Client: The target is the DNA-directed RNA polymerase subunit beta from Amycolatopsis, possibly just one domain. Its site mixes strands and loops, with greasy side chains beside charged ones. How can a 73-residue minibinder cover that surface without stranding polar groups away from water?

Target: MDGNRIALRLGGLLGAVTMPATLGRKVAPSLHVRAMPAPALVHPGGERWTFLSGPGSATLEHMAALVPMGVSVVGDDALVVLPSPETEALDLWRWVDWPTRADLPAQAALLATTRALAAPVPTARSETP

Starting binder: MKTYRIKAPAKFLIPIITFSYRLPNENIEIEFDDEEDELLVEIVIDKDSENEKRLKKFLANLADFIEVEEEEN

A model of the two together, with the target as the first chain:
Amino acid sequence: MDGNRIALRLGGLLGAVTMPATLGRKVAPSLHVRAMPAPALVHPGGERWTFLSGPGSATLEHMAALVPMGVSVVGDDALVVLPSPETEALDLWRWVDWPTRADLPAQAALLATTRALAAPVPTARSETP
Amino acid sequence: MKTYRIKAPAKFLIPIITFSYRLPNENIEIEFDDEEDELLVEIVIDKDSENEKRLKKFLANLADFIEVEEEEN
């Protein structure tokens, strides 16, 4: 991919969560309703969305409920490619929720919202079949 | 070629992402320094290009809040 590349290195106070686009389409509006929008981009092929967040603190127990739903936390020191006009014109990386706020939601809050929308049963717990 | 290394308060993340999107044909890396609550931005750019003029204008608008290092390659 020639042309401009914008890369965001994760770590410190900056993280990301990846999930299926079908789930992301539910999560993004819920974050907006709660006044904690997270920038969101779609990967080439259109099947995966990545949300940017503040620092990660997910436990193995929390992720056990979400991994079967296709949710993963992007590791520290990873590079996330951000959309550029060239990648959007080529239908590769595209913004689906443009960054509008200086602060990002905490990763735990993003994951809790995602879990609530993915799981049919629990009100406050992550134990689901 | 010149390398710009910019330190900016973390609150400028969105303006920096937005500017980066509008700077065609450049490679930009953005990193968070959690010890200082700052962004570290590295841009390698052609000296005296239109993109360098755009970058200098953007940085001038932030002048009192940022530190800028320039290095000729």

Consultant: Burial has to be balanced against hydrogen bonding. Every structure and binding outcome here is a computed prediction, not an experimental measurement.

Client: Do I17V, S20H, E26S and E31N together increase binding, decrease it or leave it unchanged?

Consultant: Predicted binding decreases, so the start remains the current lead. There, binder Ile17, Ser20 and Glu31 rest on target Leu82, Ile6 and Arg9 respectively, while Glu26 pairs backbones with target Arg5. The variant has no reliable pose, and no single mutation can be blamed.

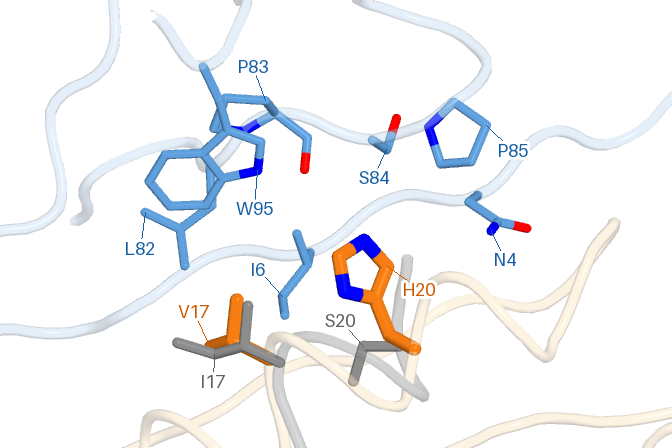
S20H and I17V near target Ile6, Leu82 and Trp95, with old side chains gray, new ones orange and target residues blue. Dashes in these pictures mark polar contacts in a single prediction; the text goes by what most predictions agree on, which may be fewer bonds.

Client: Say we engineer in Y21F. Gain, loss or no real change?

Consultant: A predicted loss. Tyr21, on the binder's first helix, lies against target Pro83, Ser84, Pro85, Trp95 and Trp98 and hydrogen-bonds to Glu88. Phenylalanine lacks the hydroxyl, which may explain it, though the variant cannot be placed with confidence.

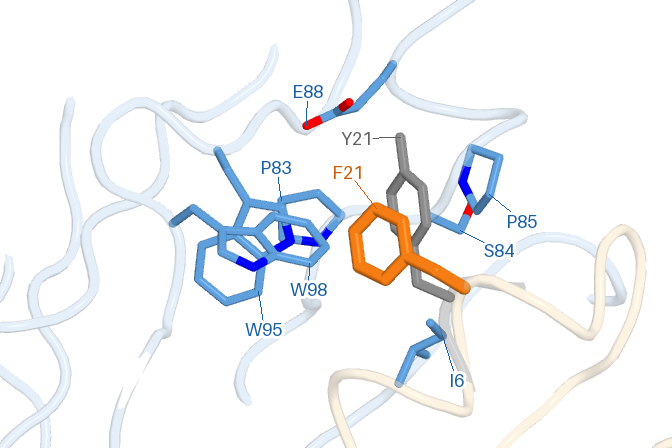
Y21F among target Pro85, Glu88, Trp95 and Trp98.

Client: Is T18Q an improvement or a regression?

Consultant: A predicted improvement, and it becomes the current lead. Thr18, on the same helix, only grazes target Trp98. Glutamine lies against that residue and hydrogen-bonds to the backbone of target Pro99, so its extra reach probably helps.

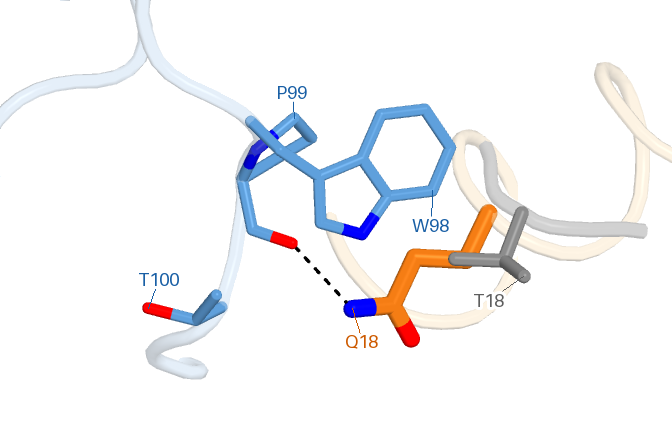
T18Q beside target Trp98 and Pro99.

Client: True or false: I17L boosts affinity.

Consultant: False; predicted affinity falls. Binder Ile17 nestles against target Leu82 and Trp95, whereas leucine meets Pro99 instead. Binder Ile14 picks up target Thr100, apparently without compensating. The two side chains are similarly greasy, so shape seems to matter.

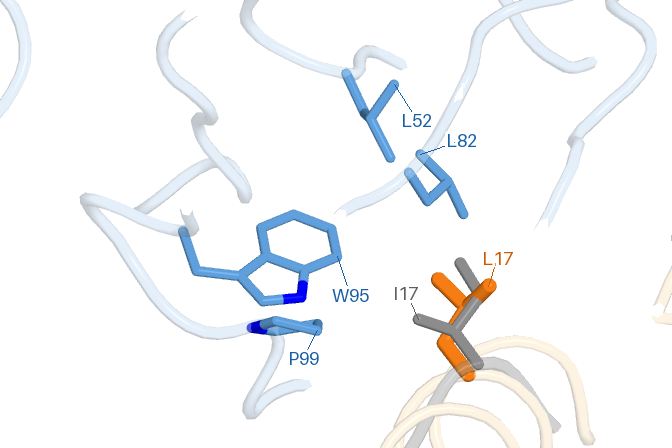
I17L near target Leu82, Trp95 and Pro99.

Client: Could E26A strengthen binding?

Consultant: Yes, the predicted gain is large, and it joins the current lead. Glu26, on the binder's second strand, by now only brushes target Gly3, Asn4 and Arg5. Alanine restores backbone pairing with Arg5. Binder Glu31 also gains a salt bridge to target Arg9, and Phe32 meets target Gly12, although Asp34 loses its hydrogen bond there. A small, uncharged side chain may let the strand settle.

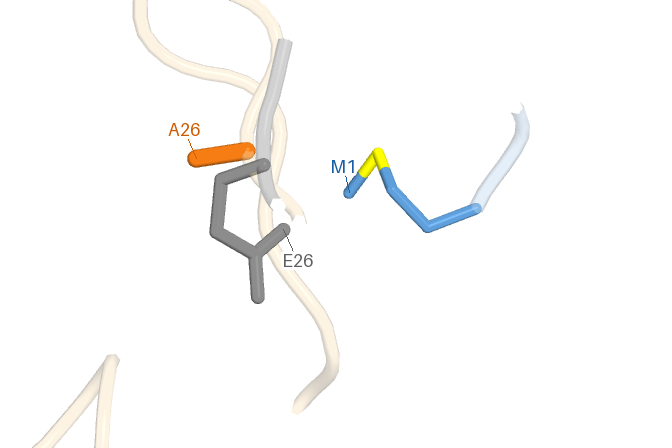
E26A beside target Met1.

Client: Is a variant with L13F, N25Y, I28L and D34Y likely to gain or lose affinity?

Consultant: It is predicted to lose heavily. In the current lead, helical Leu13 touches target Leu14 and Leu104, Ile28 pairs with the target strand, and loop residues Asn25 and Asp34 make only glancing contact. Three new rings could crowd the interface, but without a trustworthy pose the cause stays open.

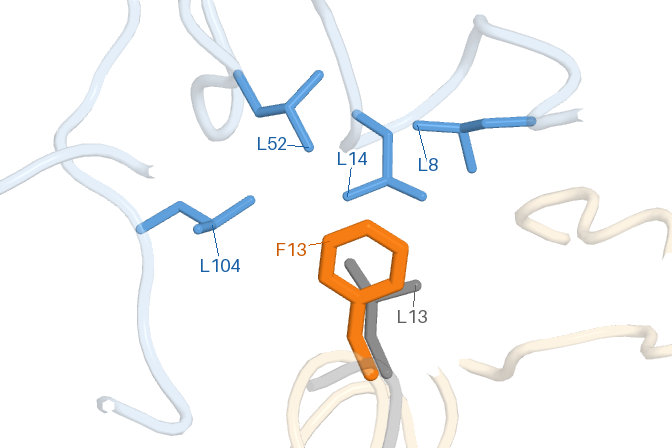
L13F near target Leu8, Leu14 and Leu104.

Client: How would you classify the effect of I28T?

Consultant: Predicted binding increases, and the current lead takes it on. Both side chains rest on target Ile6, and backbone hydrogen bonds to target Arg5 and Ala7 persist. Threonine keeps the branching that suits a strand, but the unchanged contacts don't explain the gain.

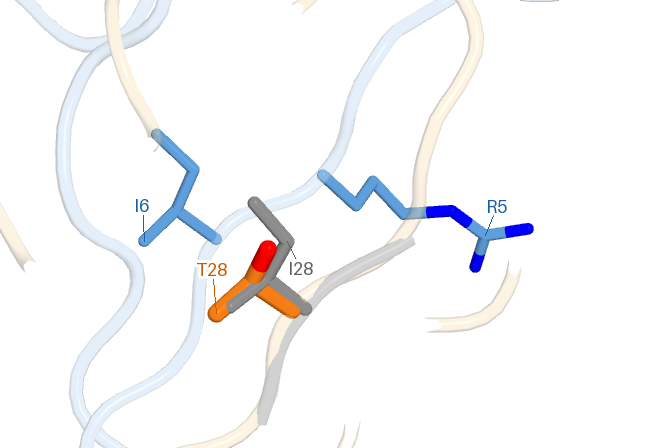
I28T beside target Arg5 and Ile6.

Client: Say we introduce I14L. Gain, loss or neither?

Consultant: A predicted loss. Either residue reaches from the binder's helix to the target loop at Pro99, Arg101 and Ala102. Isoleucine may fit more snugly, though the contacts show no difference.

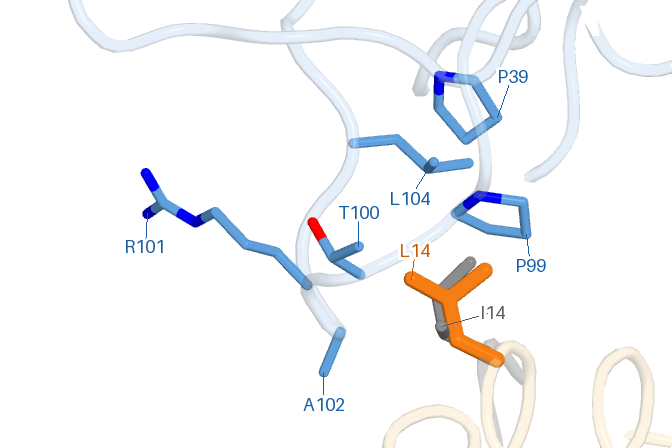
I14L against target Pro99, Arg101 and Ala102.

Client: Do Q18R, P24G, D37G and D46E together improve on the current lead or regress?

Consultant: Neither; the variant is predicted to perform on par and is not kept. Arg18 preserves glutamine's contact with target Trp98 and hydrogen bond to Pro99, and adds packing on that proline. The other mutated positions touch the target faintly or not at all. Binder Ala26's neighbor Asn27 meets target Gly3, with no net benefit.

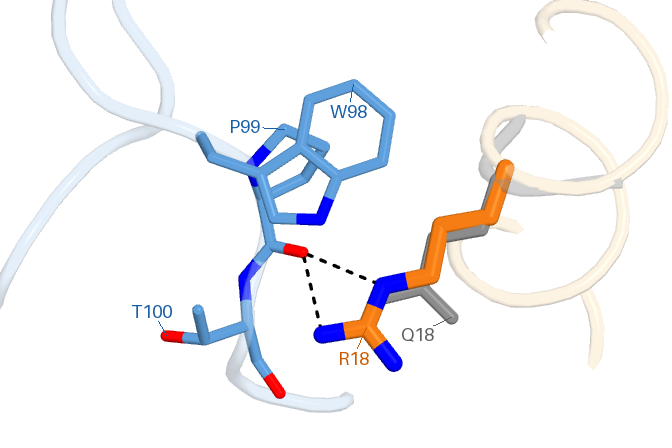
Q18R beside target Trp98 and Pro99.

Client: True or false: Y21F boosts affinity in the current lead.

Consultant: False; predicted affinity drops in this background too. Here phenylalanine keeps all of tyrosine's packing, including target Trp95 and Trp98, but loses the hydrogen bond to Glu88. That points more directly to the hydroxyl's value.

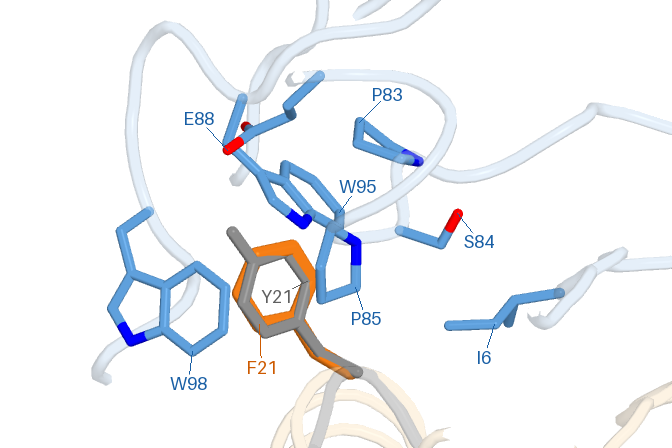
Y21F with target Pro85, Glu88, Trp95 and Trp98.

Client: Could I14Q strengthen binding?

Consultant: No, it is predicted to weaken it sharply. Glutamine keeps target Pro99 and hydrogen-bonds to the Thr100 backbone, but gives up Arg101 and Ala102. Binder Ile17 gains target Pro99, while Leu13 loses target Leu14. The new hydrogen bond seems a poor trade for isoleucine's nonpolar fit.

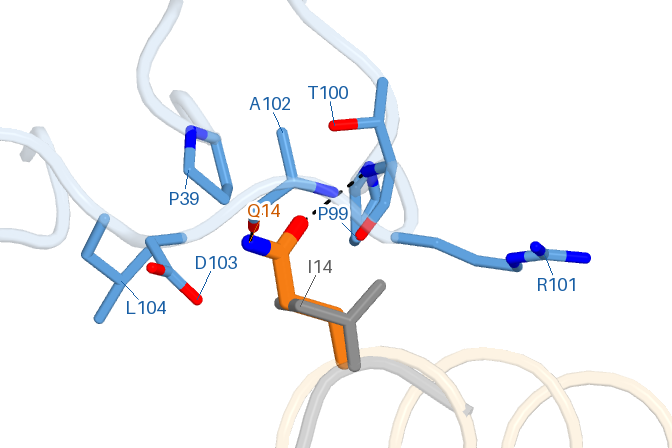
I14Q near target Pro99, Thr100, Arg101 and Ala102.

Client: Are S20A, P24E, N27A and E31Q together likely to gain or lose affinity?

Consultant: A gain is predicted, making this the current lead. Ala20 stays on target Ile6, and the backbones of binder Ala20, Tyr21 and Leu23 now hydrogen-bond to target Asn4. Ala27 trades a hydrogen bond to target Arg5 for contact with target Met1. Gln31 still touches target Arg9 without the salt bridge, and position 24 remains marginal. Closer seating around Asn4 may help, but the credit belongs to the set.

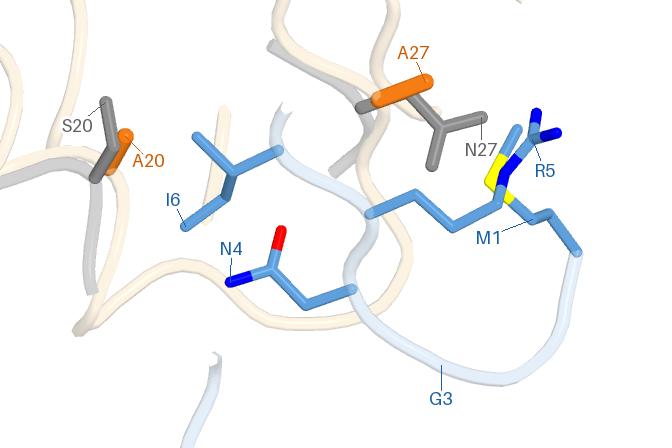
N27A and S20A near target Met1, Asn4, Arg5 and Ile6.

Client: Does Q31S increase binding, decrease it or leave it unchanged?

Consultant: Predicted binding is about unchanged, so glutamine stays. Both residues touch target Arg9, suggesting this strand position needs little length.

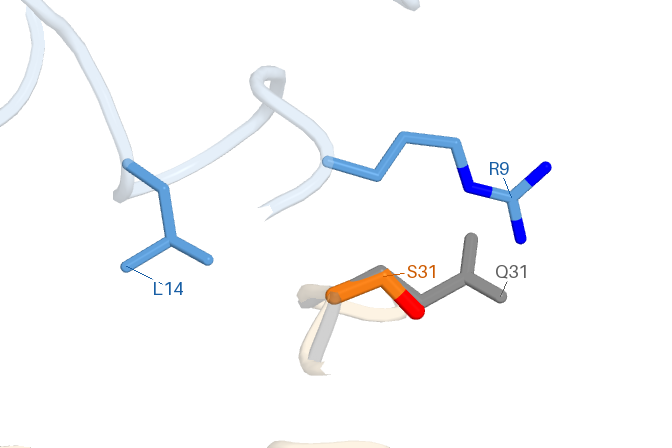
Q31S near target Arg9 and Leu14.

Client: Say we make R22G. Gain, loss or no real change?

Consultant: No real change is predicted, and arginine stays. Neither residue at this helix position makes lasting contact with the target, which probably explains the tolerance.

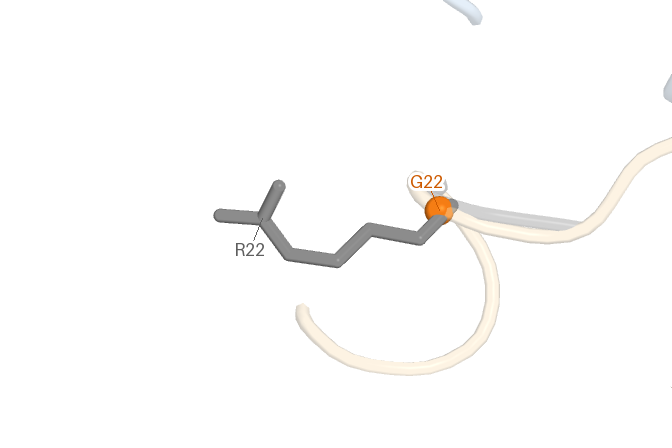
R22G, with no target residue near enough to draw.

Client: Is E29M with N51D an improvement or a regression?

Consultant: A predicted improvement, and both enter the current lead. On the pairing strand, Glu29's salt bridge to target Arg9 gives way to methionine lying on target Ala7 and Leu79. Position 51, in the binder's second helix, stays clear of the target, while binder Asp46 newly touches and hydrogen-bonds to target Met1. Nonpolar burial is a plausible reason, but neither mutation appears alone.

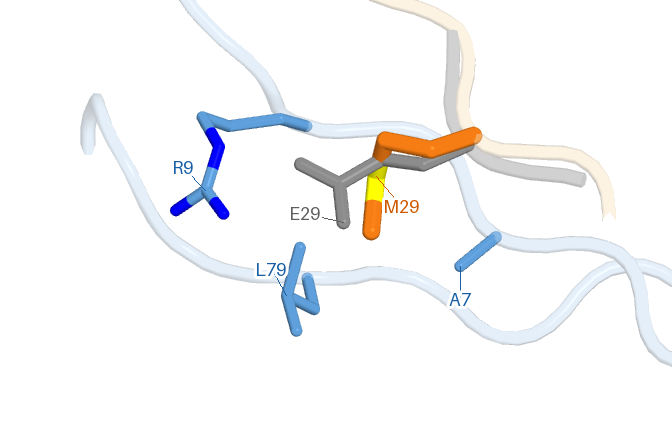
E29M near target Ala7, Arg9 and Leu79.

Client: True or false: Y21S boosts affinity.

Consultant: False; predicted affinity falls steeply. Serine only skims the site, losing the hydrogen bonds to target Glu88 and Asn4 and the packing on both tryptophans. Binder Leu13 also loses target Leu14 and Leu104, and Ile17 loses Trp95. The ring appears to seat the whole helix, and a hydroxyl alone cannot replace it.

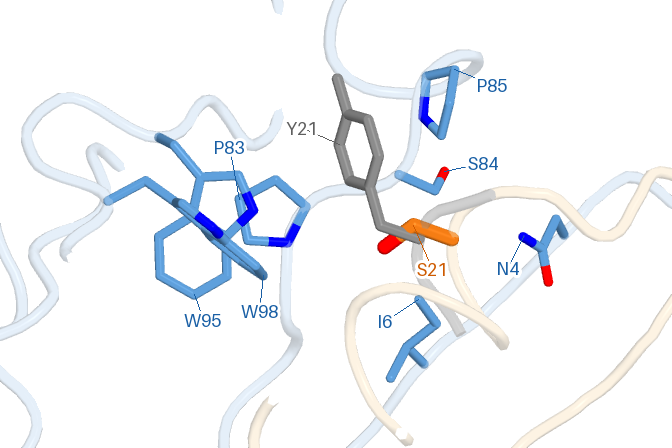
Y21S near target Pro83, Pro85, Trp95 and Trp98.

Client: Could L23N with N25W strengthen binding?

Consultant: No, a large loss is predicted. In this binder loop, Leu23's backbone hydrogen-bonds to target Asn4, while Asn25 touches target Met1 and bonds to the Gly3 backbone. All of that disappears, along with the bonds from binder Ala20 and Tyr21 to Asn4, though Glu24 gains target Pro85. The loop probably shifts, and either mutation could be responsible.

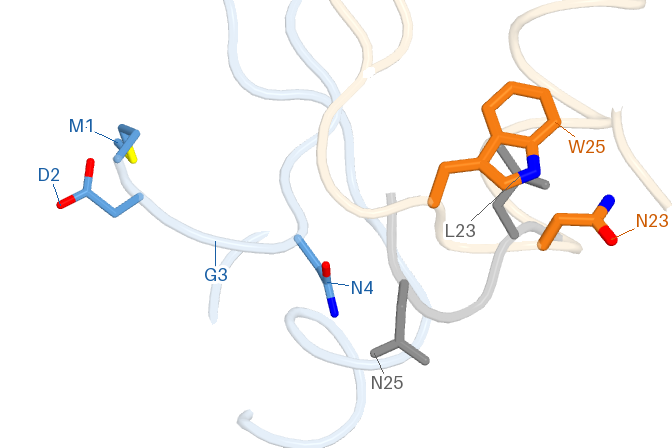
N25W and L23N near target Met1, Gly3 and Asn4.

Client: Which design comes out best?

Consultant: The one carrying T18Q, S20A, P24E, E26A, N27A, I28T, E29M, E31Q and N51D. Its predicted binding is far better than the start's, with a confidently modelled interface.

Final binder: MKTYRIKAPAKFLIPIIQFAYRLENAATMIQFDDEEDELLVEIVIDKDSEDEKRLKKFLANLADFIEVEEEEN

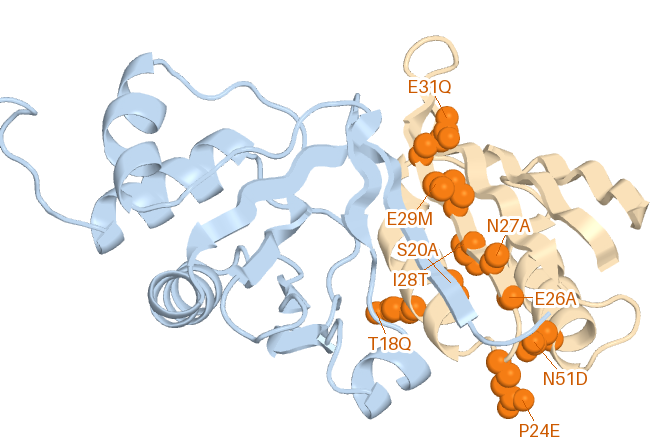
The final complex, with the target pale blue, the binder pale orange and side chains that differ from the start as orange spheres.

Client: What does this target want from a binder?

Consultant: The predictions favor a helix and a strand working together. On the binder's helix, Tyr21 needs both its ring, against target Trp95 and Trp98, and its hydroxyl, for Glu88. Positions 14 and 17 favor isoleucine, and 18 favors a long polar side chain reaching the backbone of target Pro99.

The binder's strand pairs with the target from Gly3 to Arg9, favoring small alanine at 26 and threonine at 28. Methionine at 29 and alanines at 20 and 27 look suitable, though each arrives with other mutations. Positions 22 and 31 are tolerant, and salt bridges to target Arg9 appear dispensable.

The predictions argue against leucine at 14 or 17, glutamine at 14, removing either part of Tyr21, and loop changes that break the hydrogen bonds to target Gly3 and Asn4.